User: What is the target, and where does the binder sit on it?

Model: It is an MmcQ/YjbR family DNA-binding protein from Nocardioides pantholopis. The site spans strands, loops and parts of helices, mixing basic side chains with hydrophobic patches.

User: Here is the target sequence: MAVLDDIRPLGGELERSYEVYVRGRLKFRVGQLVYVAMSIDERTMGFAFPREERAALVASEPEKFAMPSTSDLRFHWVHADLAALDRAEARELVIDAWRLVVPQKLSRAYDLAHPLGPG

And here is the starting minibinder: GLFYSEYFDYSKEYYELVDKVIKELEKELENVTSEEEYDEIFDKIVEKYAKEAGFSEEEAEWFLENIGSGMSDYKEKKQELWNQ

In silico complex, binder last:
Amino acid sequence: MAVLDDIRPLGGELERSYEVYVRGRLKFRVGQLVYVAMSIDERTMGFAFPREERAALVASEPEKFAMPSTSDLRFHWVHADLAALDRAEARELVIDAWRLVVPQKLSRAYDLAHPLGPG
Amino acid sequence: GLFYSEYFDYSKEYYELVDKVIKELEKELENVTSEEEYDEIFDKIVEKYAKEAGFSEEEAEWFLENIGSGMSDYKEKKQELWNQ
């Protein structure tokens, strides 16, 4: 059962990543690109995820994942219930979302520094 | 764990384009009073820049995503004003 504190350090530790609070909602960014956004109650994690794979993910594990809101359906985005994830799983989702918004060299550098990491 | 970004690598110029487009959108959307009007202007401007940049369909989809994510806080603030 994961909580925000399991993933929050990644928002500042991943290269070029920073966190921002806007109107009580925590987001992780690289430049202007948001790759994680929390619900106000901090139980739901929105995160960058390939749209083409999203339906299969939700169908295979519907207790963990959900489609985003109607306005976000056109984006590479999905929701997870943090309480339905374990810590390692939640952290891997955040790191993979970050990979979608950074140059490939940063993604590869992360793998070299963390050989037992997300991938 | 490698995703779509392996086919579409980010350059410094790409991040600068995203920043430029977001700044233009903030100005163009300042007086918008509905989500429908917002989305029309948003889509038009993003499509214009994607076309000028010569983006493929795939690149244009990620460009739309990146602009949309960068505008999300701005849009949330506008939506609250519209719902007052």

How do they meet?

Model: The binder's opening loop and first helix lie near target Leu100 to Gln104, while its third helix runs past target His76 and Val34 toward Lys27 and Arg23. All structures and outcomes here come from a prediction model, so real binding may differ.

User: The first edit is V18E. Binder Val18, in the first helix, just grazes target Leu33. What happens?

Model: Predicted affinity decreases, and the model cannot place the binder reliably. A charged carboxylate is probably a poor neighbour for leucine. The starting design remains the running best.

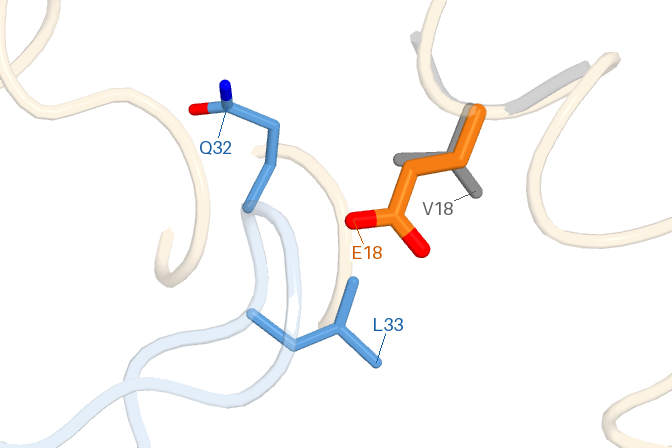
V18E near target Gln32 and Leu33, overlaid on the earlier pose, with the old side chain gray, the new one orange and target residues blue. Here and below, any dashes link polar atoms that lie close in one sampled model; only those that persist from model to model count as bonds in the text.

User: What about S5V, D43S and D73Y together? Binder Ser5 hydrogen-bonds through its backbone to target Gln104, and Asp43 pairs with target Arg74. Asp73 rests against target Val22 and forms salt bridges with Lys27 and Arg29.

Model: The combination is predicted to impair binding severely, leaving no dependable pose. Removing two acids that face basic residues is a plausible cause, but the three edits cannot be separated here.

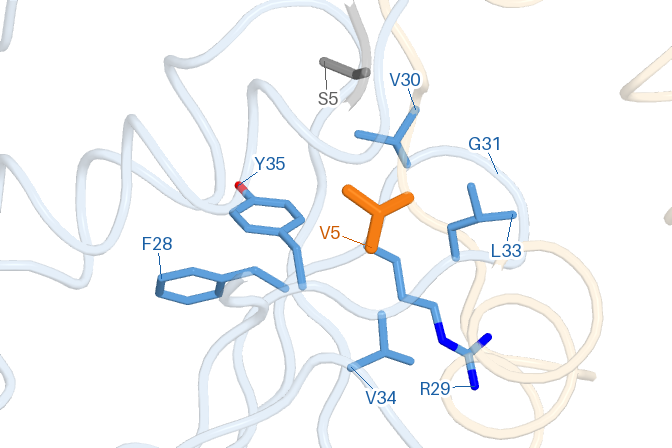
S5V overlaid on the earlier pose, with target Phe28 to Gly31 and Leu33 to Tyr35.

User: Binder Trp62, in the third helix, lies against target His76 and Leu100. How does W62S fare?

Model: Predicted affinity decreases sharply, and the binder's placement becomes uncertain. The broad indole ring reaches two parts of the target at once, and serine is probably far too small to fill that space.

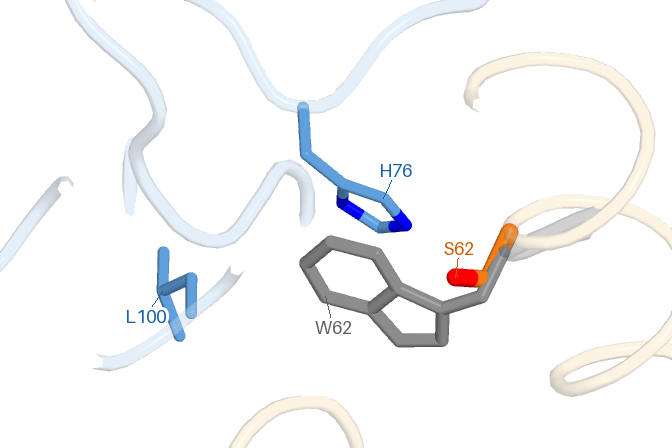
W62S with target His76 and Leu100.

User: Binder Asn66, one helical turn along, touches target Leu33. What does N66I do?

Model: It is predicted to impair binding, and no reliable pose emerges. Isoleucine might seem a natural partner for leucine, but this spot may need asparagine's compact, polar shape.

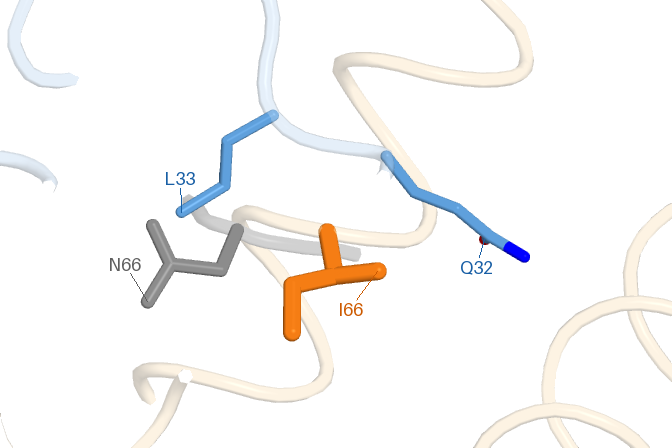
N66I beside target Gln32 and Leu33.

User: Take Y15V, D43Y and E76R. Binder Tyr15 contacts target Val30 and Pro103 and hydrogen-bonds to the Val101 backbone. Binder Asp43 and Glu76 pair with target Arg74 and Arg25, respectively.

Model: There is a large decrease in predicted affinity, with no trustworthy pose. The design gives up an aromatic ring and two acids, and puts a positive charge near Arg25. Any of these could contribute.

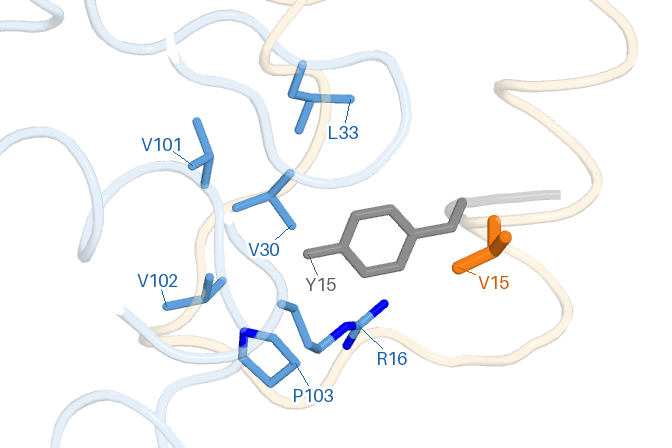
Y15V overlaid on the earlier pose, with target Arg16, Val30, Leu33 and Val101 to Pro103.

User: Binder Glu6, in the opening loop, has no lasting contact with the target. What comes of E6Q?

Model: Predicted affinity is essentially unchanged. The glutamine only brushes target Gln104, so the charge here seems to matter little. The starting design is still the running best.

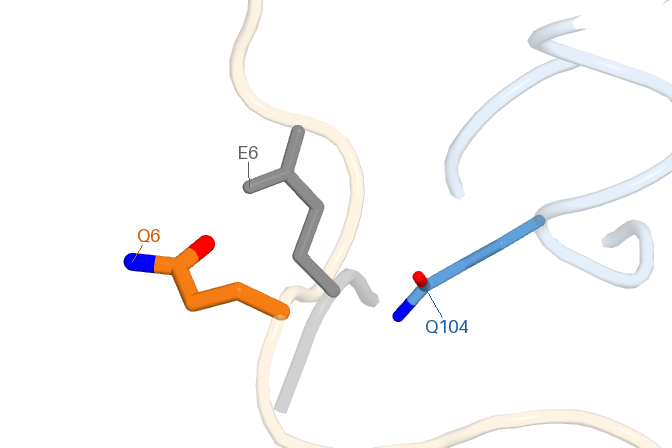
E6Q near target Gln104.

User: In the same loop, binder Tyr10 lies along target Leu100 to Pro103 and hydrogen-bonds to the Leu100 backbone. And Y10L?

Model: This edit is predicted to impair binding, and the pose is no longer well defined. Leucine is hydrophobic, but it probably cannot replace a flat ring that covers this stretch and carries a hydrogen-bonding group.

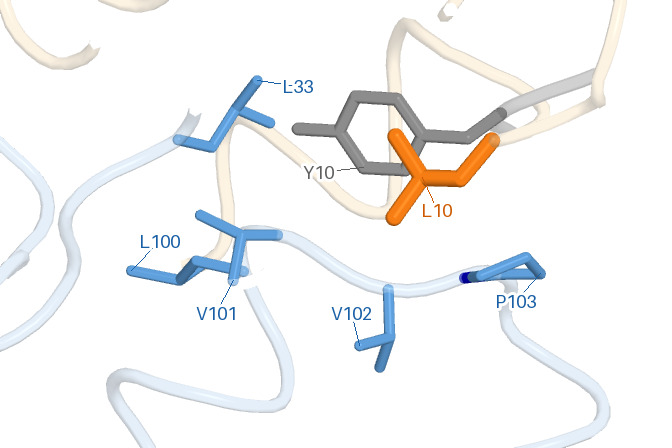
Y10L with target Leu33 and Leu100 to Pro103.

User: Binder Phe42, in the second helix, makes only glancing contact with target Arg74. What about F42D?

Model: Predicted affinity decreases steeply, and the model finds no convincing placement. So light a contact does not explain the loss. Phe42 may support the binder's own core, where a charge would be costly.

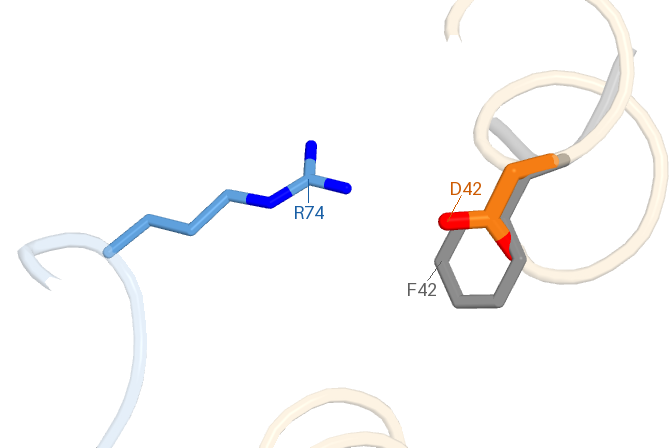
F42D near target Arg74.

User: Binder Glu61, in the third helix, forms a salt bridge with target Arg51 and sits near the like-charged target Glu52. How does E61D do?

Model: Predicted affinity increases, making this design the running best. Asp61 keeps the bridge, stays near Glu52 and adds a hydrogen bond to target His76, although binder Phe3 loses contact with target Asp96. The shorter side chain seems to place its carboxylate where it serves both Arg51 and His76.

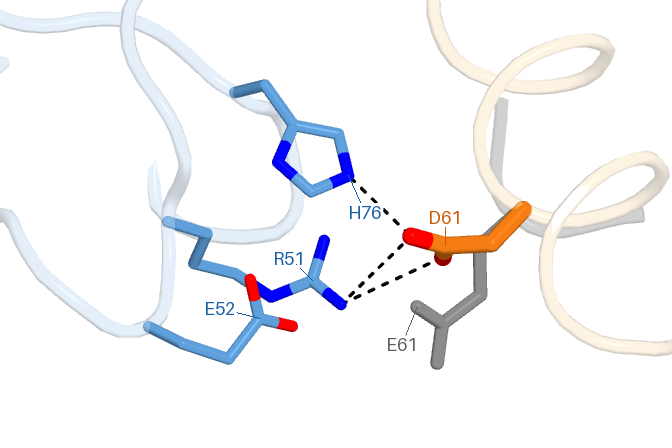
E61D with target Arg51, Glu52 and His76.

User: Building on that design, consider S72E. Binder Ser72 hydrogen-bonds to target Lys27.

Model: The edit is predicted to impair binding. Glu72 does form salt bridges with target Arg25 and Lys27, and binder Asp73 gains contact with target Arg23. But the new acid also lies near the target's Asp72, and that repulsion may outweigh the gains.

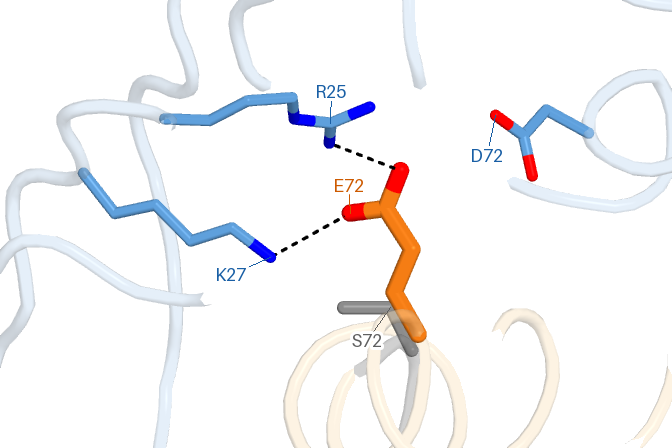
S72E with target Arg25, Lys27 and Asp72.

User: What if binder Asn66, against target Leu33, takes the edit N66K?

Model: Predicted affinity decreases. Lysine still touches Leu33 and adds a hydrogen bond to the target's Leu100 backbone. Elsewhere, binder Val18 loses its packing on target Leu33, Ser69 its packing on Val34, and Ser72 its bond to Lys27. Together with N66I, this suggests that bulkier residues here disturb the fit.

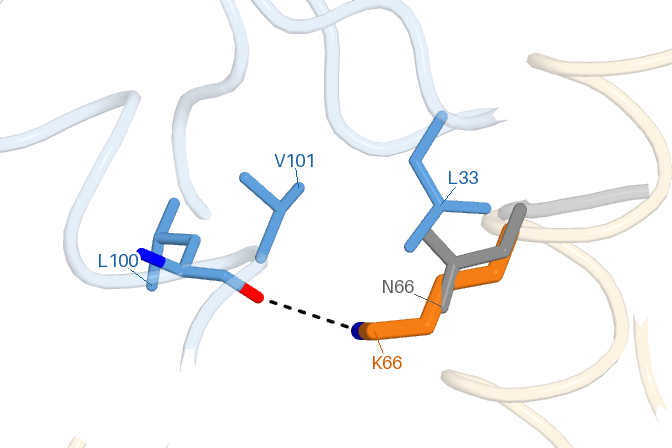
N66K with target Leu33, Leu100 and Val101.

User: Now Y10F, D19E and D73N. Binder Tyr10 contacts target Leu33 and Leu100 to Pro103, with its hydrogen bond to Leu100. Asp19 skims target Gln32, and Asp73 meets target Val22, Lys27 and Arg29.

Model: Together they are predicted to impair binding greatly, and the pose becomes unreliable. Each looks conservative, yet the set removes a hydroxyl and a charge from the interface. This design alone cannot show which matters.

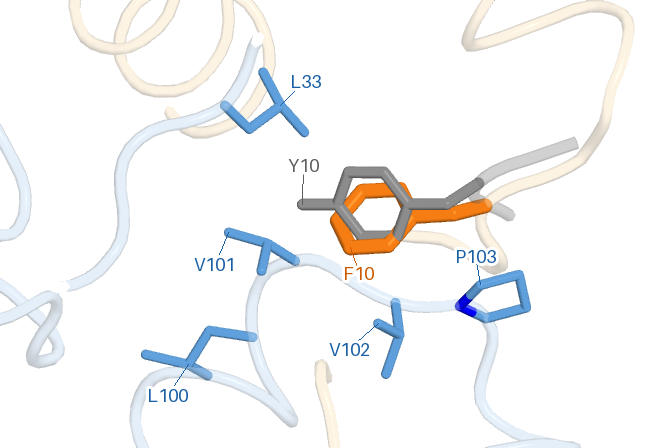
Y10F with target Leu33 and Leu100 to Pro103.

User: Binder Tyr7, in the opening loop, makes no consistent target contact. What does Y7F do?

Model: Predicted affinity decreases. Phe7 has no lasting contact either. Binder Phe3 and Tyr4 gain contacts with target Pro50 and Arg99, respectively, while binder Val18 loses target Leu33. The loop may shift, but the contacts give no clear explanation.

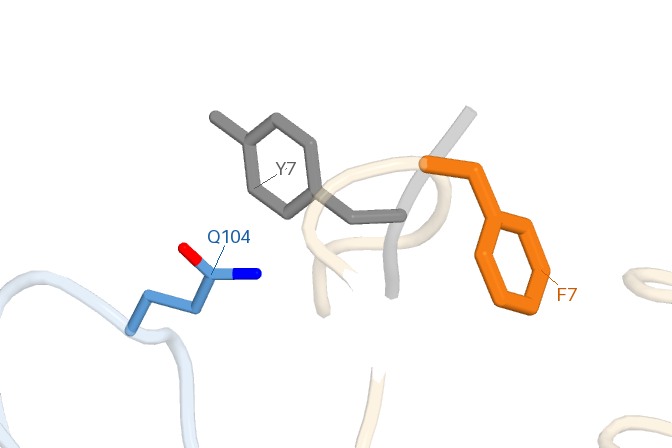
Y7F near target Gln104.

User: And D73N alone? Binder Asp73 sits against target Val22 and bridges to Lys27 and Arg29.

Model: The decrease in predicted affinity is large, and the binder has no dependable placement. Asparagine is nearly the same size, so the lost charge is the likely cause. This edit could account for the earlier three-edit result by itself, leaving Y10F and D19E unresolved. It also fits the loss in the design containing D73Y.

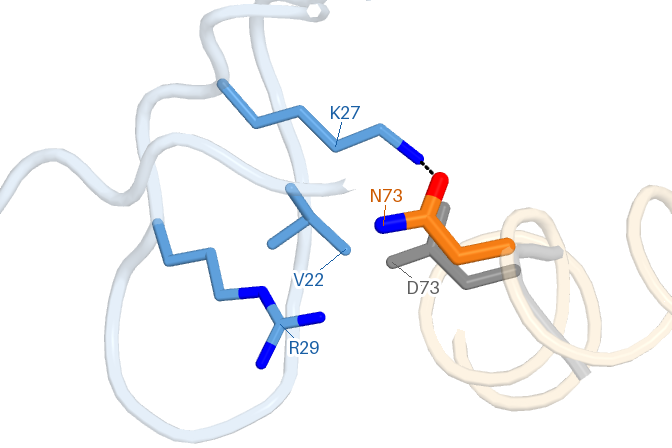
D73N with target Val22, Lys27 and Arg29.

User: Binder Glu35, in the second helix, lightly touches target Ser71. What about E35S?

Model: Predicted affinity holds about level. Serine makes no persistent target contact, and binder Phe3 picks up target Pro50. Position 35 appears peripheral, and the E61D design stays the running best.

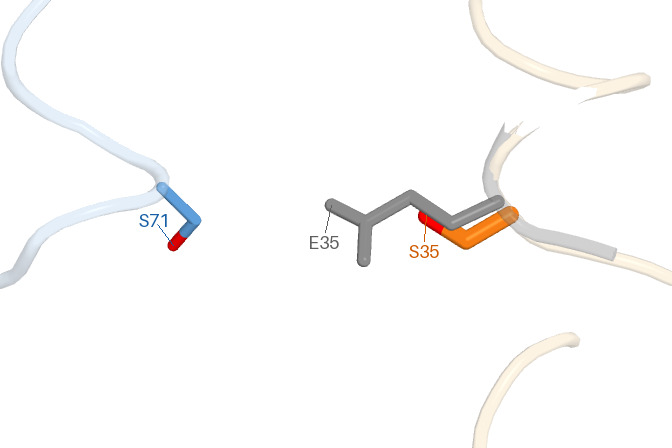
E35S near target Ser71.

User: Binder Lys12, in the first helix, has no regular partner on the target. How does K12E fare?

Model: It is predicted to improve binding, and the edit joins E61D in the running best. Glu12 forms a salt bridge with target Arg16, while binder Tyr15 gains packing against Arg16 and Pro103. Reversing the charge probably turns an unfavorable neighbour of Arg16 into a partner.

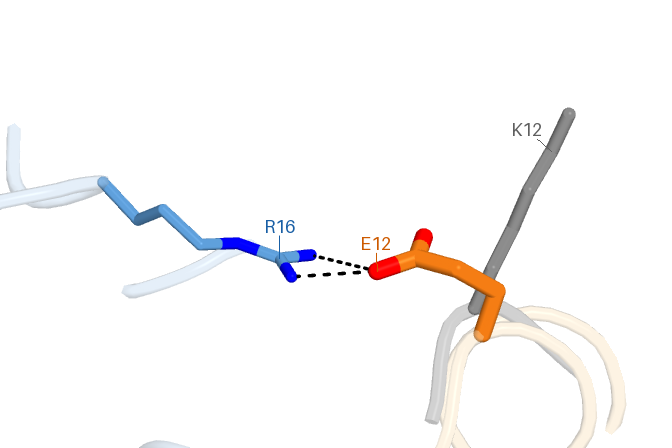
K12E with target Arg16.

User: Next come A53Q, E65V and Y74F. Binder Ala53 and Tyr74 have no stable target contacts. Glu65 leans on target His76 and hydrogen-bonds to its backbone.

Model: Predicted affinity increases, and all three edits enter the running best. Val65 gives up the hydrogen bond but nestles against target Phe75 and His76, while Gln53 and Phe74 still lack steady contacts. A nonpolar side chain may suit those two rings, though the other edits could act through the binder's fold, so none can take sole credit.

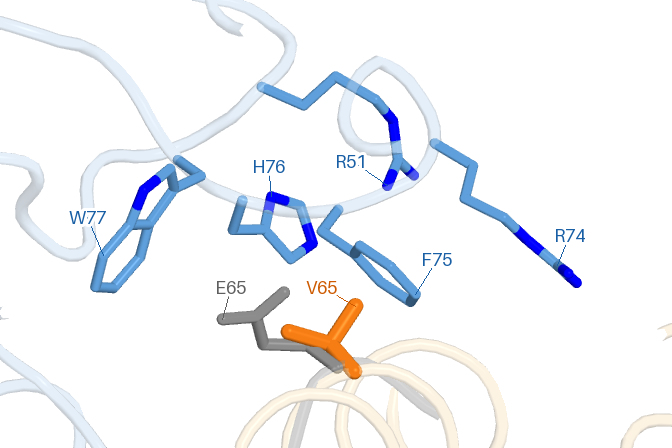
E65V with target Arg51, Arg74, Phe75, His76 and Trp77.

User: Binder Glu57, in the third helix, has no sustained contact with the target. What does E57K do?

Model: Predicted affinity barely moves, and the running best stands. Lys57 also stays clear of the target, although binder Glu76 gains a salt bridge with target Lys27. The charge at 57 is probably too far from the target to matter much.

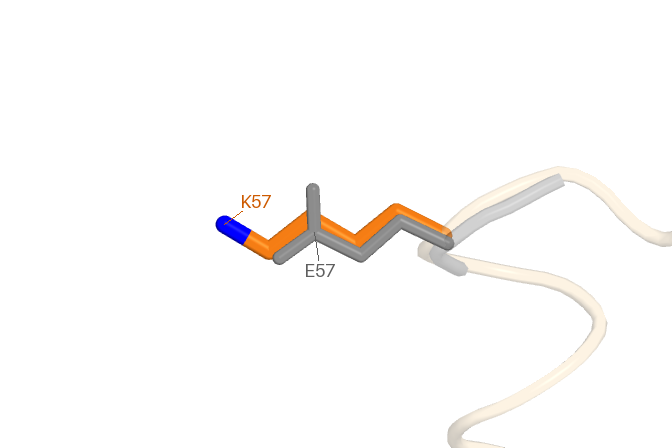
E57K, with no target residue close enough to be drawn.

User: In the running best, binder Glu6 grazes target Gln104. What about E6A?

Model: Predicted affinity stays much the same, so the edit is not kept. Alanine makes similarly faint contact with Gln104. As with E6Q, this side chain seems to contribute little.

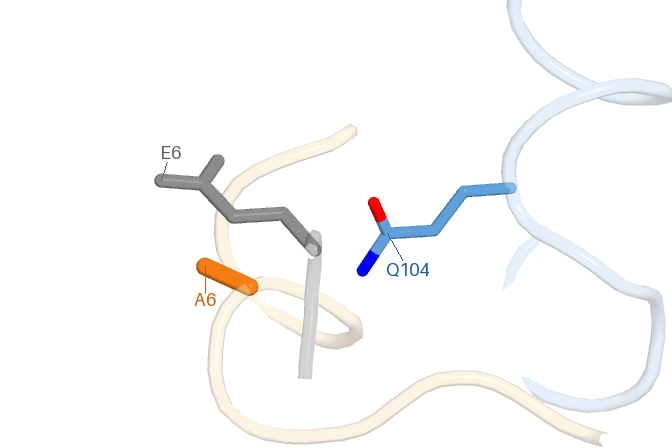
E6A near target Gln104.

User: Which design is best overall?

Model: The one carrying K12E, A53Q, E61D, E65V and Y74F. Its predicted affinity is far higher than the starting design's, and its interface is modelled with confidence.

Its sequence is: GLFYSEYFDYSEEYYELVDKVIKELEKELENVTSEEEYDEIFDKIVEKYAKEQGFSEEEADWFLVNIGSGMSDFKEKKQELWNQ

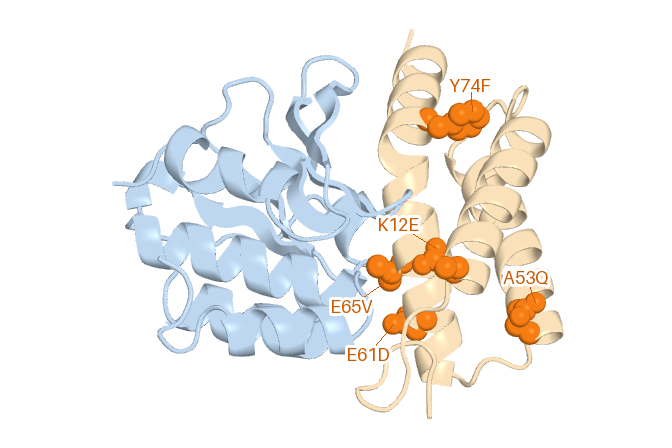
The final complex, with the target pale blue, the binder pale orange and side chains that differ from the start as orange spheres.

User: So what does this target want from a binder?

Model: The predictions favor well-placed acids around a core of aromatic and hydrophobic contacts. Binder Asp73, facing target Lys27 and Arg29, has the clearest need for a negative charge. A short acid at 61 serves target Arg51 and His76, and glutamate at 12 reaches target Arg16. Binder Asp43, Glu76 and Glu80 pair with target Arg74, Arg25 and Arg23, respectively, though none is tested alone.

For packing, the predictions favor binder Trp62 against target His76 and Leu100, and Tyr10 along target Leu100 to Pro103. Binder Tyr15 against target Val30 and Pro103, and Val65 against target Phe75 and His76, also belong to the best interface, with less direct evidence. Compact polar residues suit the middle of the third helix, where binder Asn66, Ser69 and Ser72 meet target Leu33, Val34 and Lys27.

Binder positions 6, 35 and 57 tolerate the edits tried, but sparse contact does not guarantee tolerance, as Tyr7 and Phe42 show. The predictions argue against neutralizing Asp73, shrinking Trp62 or Tyr10, adding bulk at 66, putting an acid at 18 or 42, and adding one at 72, where the target's own aspartate lies close by.